Researcher: The target is a transcriptional regulator of the Spx/MgsR family: MIKVYGITTCGSVKKALSFFKAKVIPYSFVDLKTTQISEETLEEWLSKQPLLRLFNTKGTKFKTLNLSKELSDEAKKEWLLKEQLLFKRPIVECEDGALLVGFDEELYLRTFSS

The starting binder is a nanobody: QVQLVESGGGLVQPGGSLRLSCAASGFTHSLFALGWFRQDPGKEREFVAALRWSDGSTAYADSVKGRFTISRDNAKNTLYLQMNNPKPEDTAVYYCARSLLFSSGMNAERVRYWGQGTQVTVSS

In silico complex, binder last:
């Protein structure tokens, strides 16, 4: 089962969900506002994507927390476990184990058209 | 997939030295900490020293500062604990440990992977 992590008000998340619905691709949605991810989940994601790609410096939560773009990797990990709206969205766990970050229609077409 | 295998334990005299090794495998990224804990029978595991793998930063328990040195060999994926001037109270089973987070050390409750342990006995 494909898992999509995000929040429903995020434009990129809306685009990803619309893509799956239009293609009639089954998925489950994990709402980052209501579901706490574990340290184990974060470590599994880090085995598949670099921390820089997982950490959102352009979103509202980053700005309202007045965080530095020069945060260390350790600080970024601690913030992600504490404030999940700092994750780049959507995060998509594919059935084959791949992890996609953000919405990219061309990538999604290549990944899910087979 | 992550495996930690300790070696180098044994009997040592006070004032001598001993080096523990932890061979580590299964790394898929470098954003973790490796460290050493020790345990007396009937007690909880006690933090000894830790090293952040990405930059080599270290932390030590106060009881071992100045006597023990944690180090690594990146090419061999091996963590070391050099135990200089050991005391009888350093007698314990020593465990290699891995966690995602590093701050002023490691928290045993956040350790995801443990080695099997190696006994160190400091004779009196």
């Amino acid at each position: 089962m494909i898992k999509v992590y995000g929040i429903t008000t995020c434009g990129s998340v809306k685009k990803a969900l619309s893509f799956f619905k239009a293609k009639v691709i089954p998925y489950s949605f994990v709402d980052l506002k209501t579901t706490q991810i574990s340290e184990e989940t974060l470590e599994e994601w880090l085995s598949k994507q670099p921390l820089l790609r997982l950490f959102n410096t352009k979103g509202t939560k980053f700005k309202t927390l007045n965080l530095s773009k020069e945060l260390s990797d350790e600080a970024k990990k601690e913030w992600l476990l504490k404030e999940q709206l700092l994750f780049k969205r959507p995060i998509v766990e594919c059935e084959d184990g791949a992890l996609l970050v953000g919405f990219d229609e061309e990538l999604y077409l290549r990944t899910f058209s087979s | 997939q992550v495996q930690l295998v300790e070696s180098g334990g044994g009997l040592v005299q006070p004032g001598g030295s001993l080096r523990l090794s932890c061979a580590a495998s299964g790394f898929t990224h470098s954003l973790f900490a490796l460290g050493w804990f020790r345990q007396d029978p009937g007690k909880e595991r006690e933090f000894v020293a830790a090293l952040r793998w990405s930059d080599g930063s270290t932390a030590y328990a106060d009881s071992v500062k100045g006597r023990f040195t944690i180090s690594r060999d990146n090419a061999k994926n091996t963590l070391y604990l050099q135990m200089n001037n050991p005391k009888p109270e350093d007698t314990a089973v020593y465990y290699c440990a891995r966690s995602l987070l590093f701050s002023s050390g490691m928290n045993a409750e956040r350790v995801r992977y443990w080695g099997q342990g190696t006994q160190v006995t400091v004779s009196s």

How does it sit?

Modeller: All structures and binding outcomes here are computed, and none has been measured. Numbering is sequential along each chain. The nanobody covers a helical, glutamate-rich surface. From CDR3, R98, R110 and R112 form salt bridges with target E43, E39 and E40, respectively, while L100 lies against target L42, E43 and K77. CDR1 adds contacts through T28, H29 and L31. This design is our first template.

Researcher: What do the binder replacements L31F in CDR1 and L101Q in CDR3 do?

Modeller: Computed binding goes down sharply. L31 rests on target L51 and D73, and both leucines contact target K77. The variant has no reliable pose, so I can only infer that added bulk or polarity fits poorly.

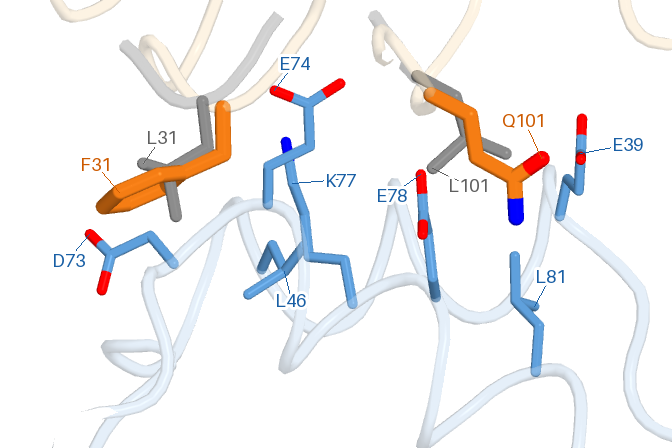
L31F and L101Q near target D73 and K77, with old side chains gray, new ones orange and target residues blue. Throughout, dashed lines are the polar contacts of just the one model drawn; the text goes by what most predictions agree on, which may be fewer bonds.

Researcher: What about H29K in CDR1?

Modeller: It is predicted to be strongly deleterious. H29 hydrogen-bonds to target E43 and lies against L46 and S47. The variant cannot be placed with confidence; a flexible lysine may not substitute for that compact ring, despite its complementary charge.

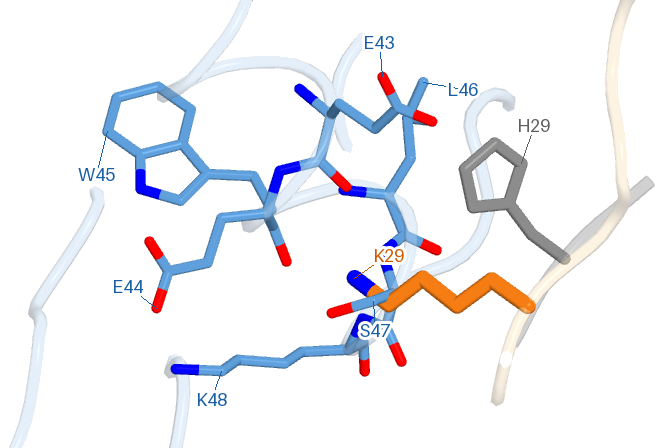
H29K laid onto the template's pose, near target E43, L46 and S47.

Researcher: And T28S with R112Q?

Modeller: The calculation strongly disfavors the pair and gives no dependable pose. Serine drops a methyl group beside target S47, and glutamine cannot keep the salt bridge to target E40. Either could matter.

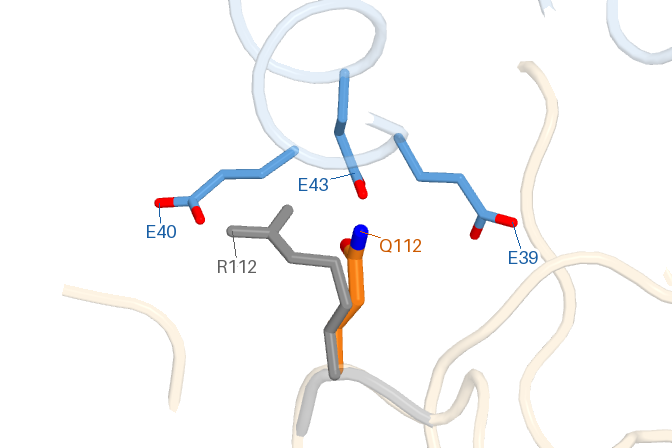
R112Q laid onto the template's pose, near target E39, E40 and E43.

Researcher: How do L100Y and L101F fare?

Modeller: Computed binding falls steeply. Both leucines touch target K77, and L100 also meets target L42 and E43. Aromatic rings may be too bulky here, though there is no trustworthy pose to check.

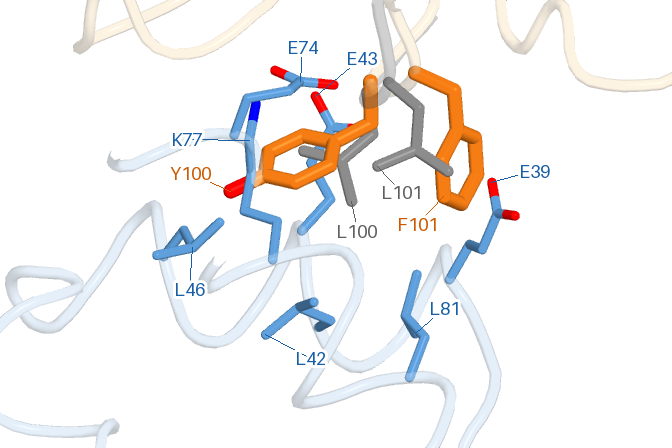
L100Y and L101F overlaid on the template's pose, near target L42, E43 and K77.

Researcher: What about T28D with F102G in CDR3?

Modeller: This variant is strongly disfavored by the calculation, and its placement is uncertain. Aspartate brings negative charge beside target S47 on an acidic surface, while glycine may loosen the backbone that hydrogen-bonds to target E74.

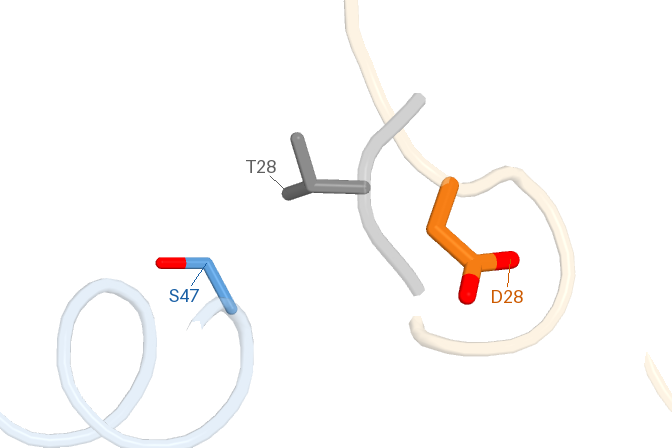
T28D overlaid on the template's pose, beside target S47.

Researcher: And L100E alone?

Modeller: It is predicted to be highly deleterious. No convincing pose emerges, plausibly because it swaps hydrophobic contact with target L42 for a negative charge beside target E43.

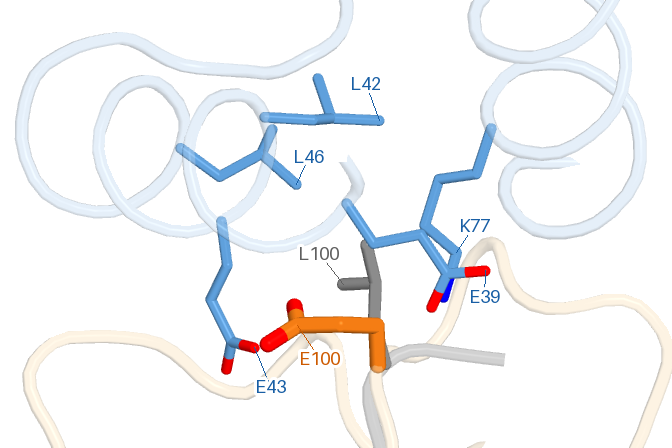
L100E laid onto the template's pose, near target L42, E43 and K77.

Researcher: What happens with D55E in CDR2 and G105L in CDR3?

Modeller: Computed binding goes up greatly, and this becomes the template. Neither position contacts the target steadily, before or after. Elsewhere, binder L31 gains contact with target L46, and binder L100 gains packing and a backbone hydrogen bond with target E39, which loses its salt bridge to binder R110. The loops may settle differently, but neither replacement can be credited alone.

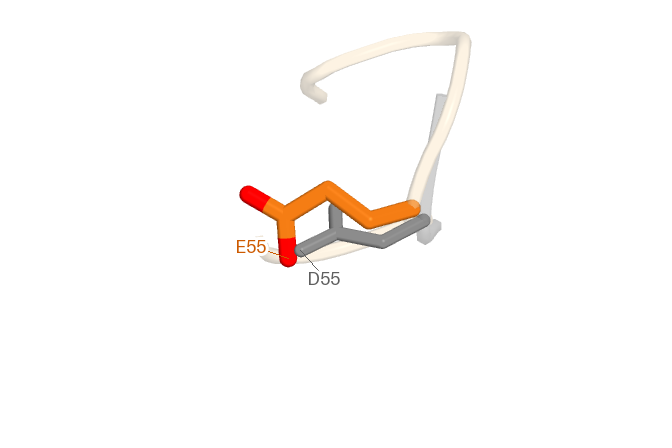
D55E, with no target residue close enough to be drawn.

Researcher: What about H29W with S103R in CDR3?

Modeller: The pair is predicted to be deleterious. R103 turns a hydrogen bond with target E78 into a salt bridge, but W29 loses histidine's contacts, and neighboring CDR1 residues let go of target S47, L51 and D73. The larger ring may displace that loop.

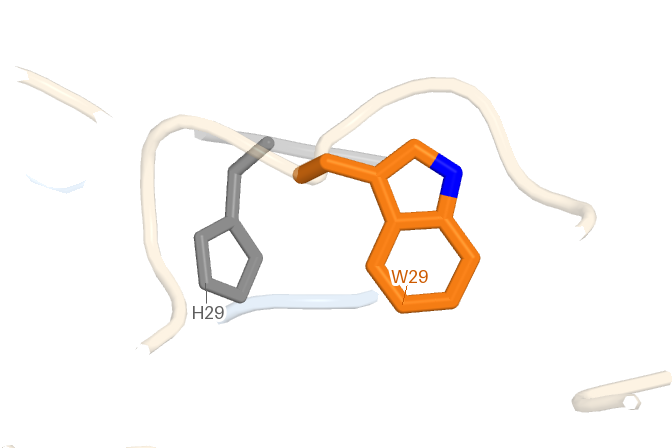
H29W with the old binder laid onto the new pose and no target residue near enough to draw.

Researcher: And T28L with R112H?

Modeller: Computed binding goes down. L28 loses threonine's contact with target S47. H112 still touches target E40, but a hydrogen bond replaces the salt bridge, consistent with histidine being mostly uncharged.

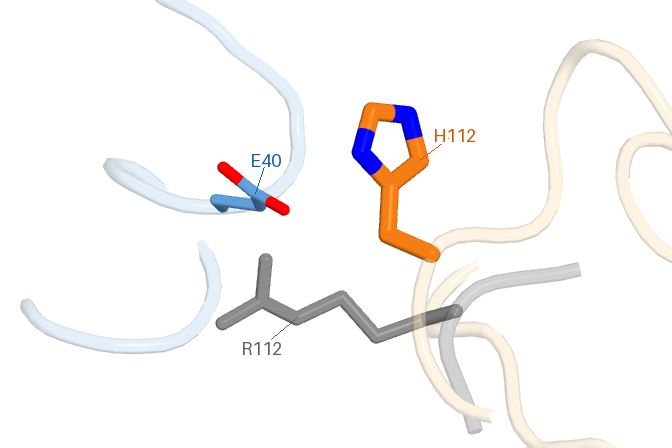
R112H beside target E40.

Researcher: What does L101Y do?

Modeller: The calculation disfavors it heavily. In this template, L101 nestles among target E39, K77, E78 and L81, and its backbone hydrogen-bonds to E39. The variant has no reliable pose, suggesting that this space suits leucine better than a long, rigid tyrosine.

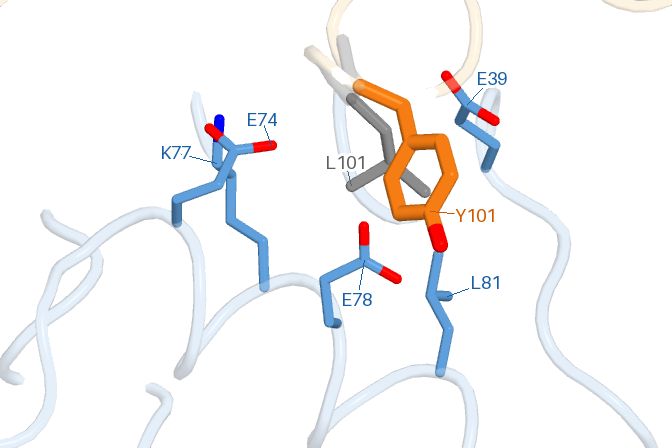
L101Y overlaid on the template's pose, near target E39, K77, E78 and L81.

Researcher: How about R52Y in CDR2 with S99N in CDR3?

Modeller: That is predicted to be deleterious. Position 52 trades a salt bridge with target E74 for a hydrogen bond to target K77, while position 99 only grazes target E39 either way. Binder L100 and L101 lose their backbone hydrogen bonds to E39, and gains elsewhere, including binder R110's salt bridge, apparently do not compensate.

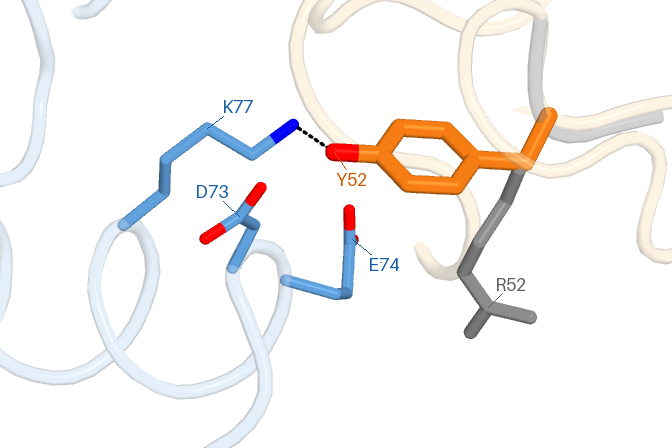
R52Y near target D73, E74 and K77.

Researcher: And T28N alone?

Modeller: Computed binding drops. Contact with target S47 disappears, and binder H29 loses its hold on target E43 and L46. Threonine may therefore help position its neighbor.

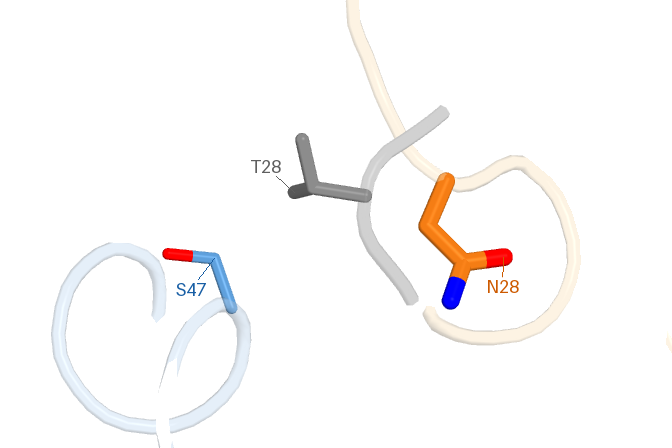
T28N beside target S47.

Researcher: What about L100V with S104D, both in CDR3?

Modeller: They are strongly disfavored by the calculation, and the pose changes. V100 leaves the target's E39 to L46 stretch and sits against target E74, K77 and E78. Position 104 exchanges its hydrogen bond to target E39 for a salt bridge with K77, close to the like charge of E74. Shorter reach and repulsion could both contribute.

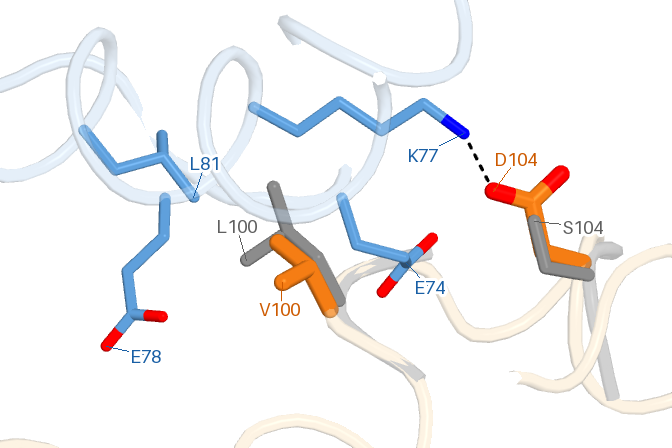
L100V and S104D near target E74, K77 and E78, with the old binder laid onto the new pose.

Researcher: How does S103Y fare?

Modeller: Computed binding goes down markedly. Serine hydrogen-bonds to target E78, whereas tyrosine only brushes E74 and E78. Binder L100 and L101 also lose their backbone bonds to target E39, so the ring may shift the loop.

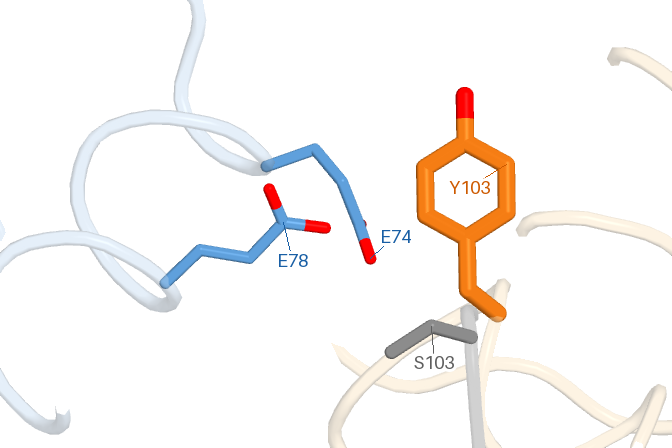
S103Y near target E74 and E78.

Researcher: And F102P?

Modeller: It is predicted to be very deleterious. F102 touches target E74 and hydrogen-bonds to it through the backbone. Proline lacks an amide hydrogen and restricts backbone shape, which may explain why no credible pose emerges.

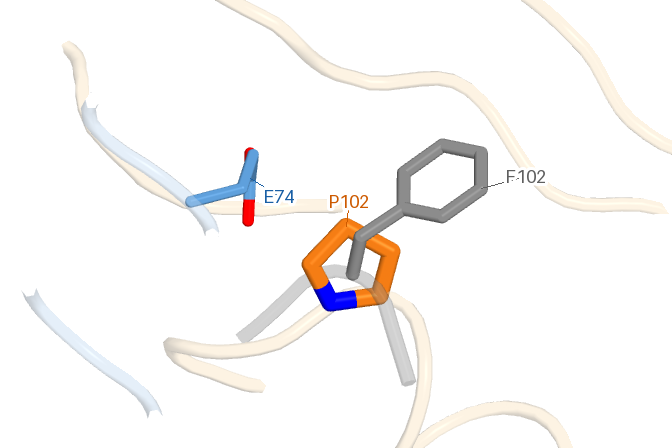
F102P beside target E74.

Researcher: What about S30N in CDR1 with R52A?

Modeller: The calculation favors this variant, which becomes the template. Position 30 has no stable target contact either way. Alanine gives up the salt bridge to target E74, but binder E55 now touches that residue and hydrogen-bonds to its backbone. At target E39, binder R110 regains its salt bridge and L101 loses its backbone bond. Alanine may make room for E55, although its effect is not isolated.

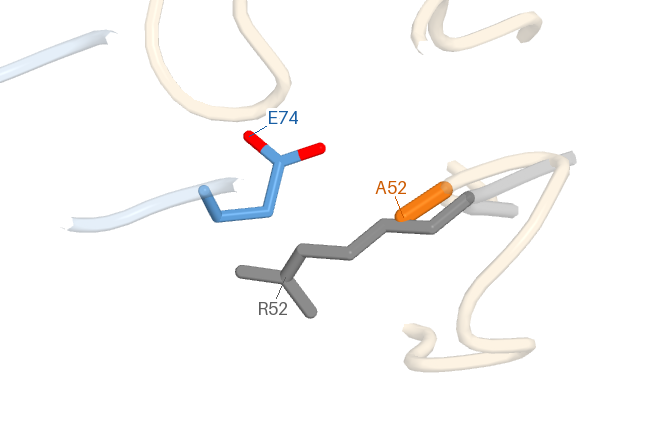
R52A beside target E74.

Researcher: What does F102R do?

Modeller: It is predicted to be beneficial and is carried into the template. The backbone hydrogen bond to target E74 stays, and binder L101 recovers its bond to target E39. Arginine forms no salt bridge of its own, though its charge may suit the acidic surroundings.

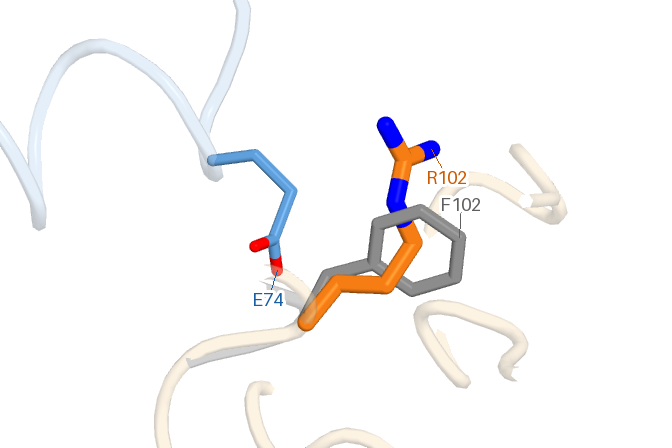
F102R beside target E74.

Researcher: And T28V with L100V?

Modeller: Computed binding falls a long way. V28 keeps contact with target S47, but the shorter V100 no longer reaches target L42 or L46. Hydrogen bonds from binder H29 to target E43 and binder L101 to target E39 also disappear. Either replacement could be responsible.

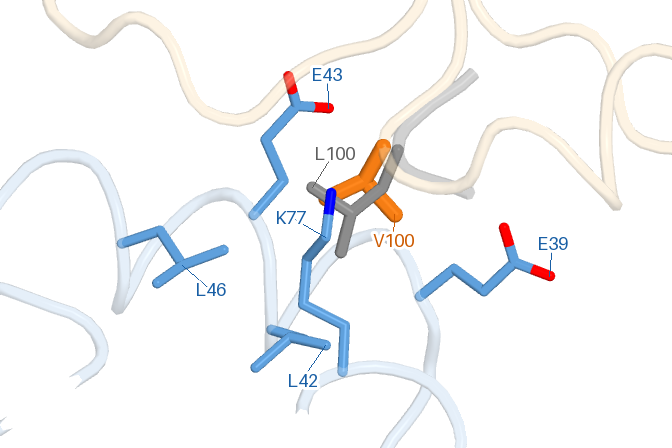
L100V near target E39, L42, E43, L46 and K77.

Researcher: Which design is best overall?

Modeller: The one carrying S30N, R52A, D55E, F102R and G105L, with a confidently predicted interface and computed binding far above the start: QVQLVESGGGLVQPGGSLRLSCAASGFTHNLFALGWFRQDPGKEREFVAALAWSEGSTAYADSVKGRFTISRDNAKNTLYLQMNNPKPEDTAVYYCARSLLRSSLMNAERVRYWGQGTQVTVSS

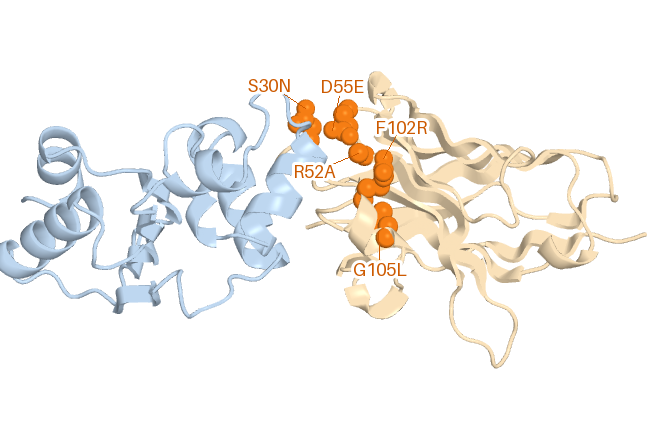
The whole final complex, with the target pale blue, the binder pale orange and side chains that differ from the start as orange spheres.

Researcher: What does this target want from a binder?

Modeller: The predictions favor leucines at binder positions 31, 100 and 101, lying against the target's leucines and the nonpolar stems of its charged residues. Backbone hydrogen bonds from binder positions 100 to 102 tie CDR3 to target E39, E74 and K77. Around them, binder R98, R110 and R112 pair with target glutamates, and the small hydroxyl side chains of S103 and S104 reach target E78 and E39. In CDR1, the favored T28 and H29 meet target S47 and E43. Arginine is favored at binder position 102, as are the pairs E55 with L105 and N30 with A52, so positions without steady contacts deserve attention too.

The predictions argue against lysine at 29, asparagine at 28, glutamate at 100, tyrosine at 101 or 103, and proline at 102. Paired replacements also caution against resizing L100 or removing R112's charge. Positive charge appears to suit this acidic surface only where the close packing and backbone hydrogen bonds survive.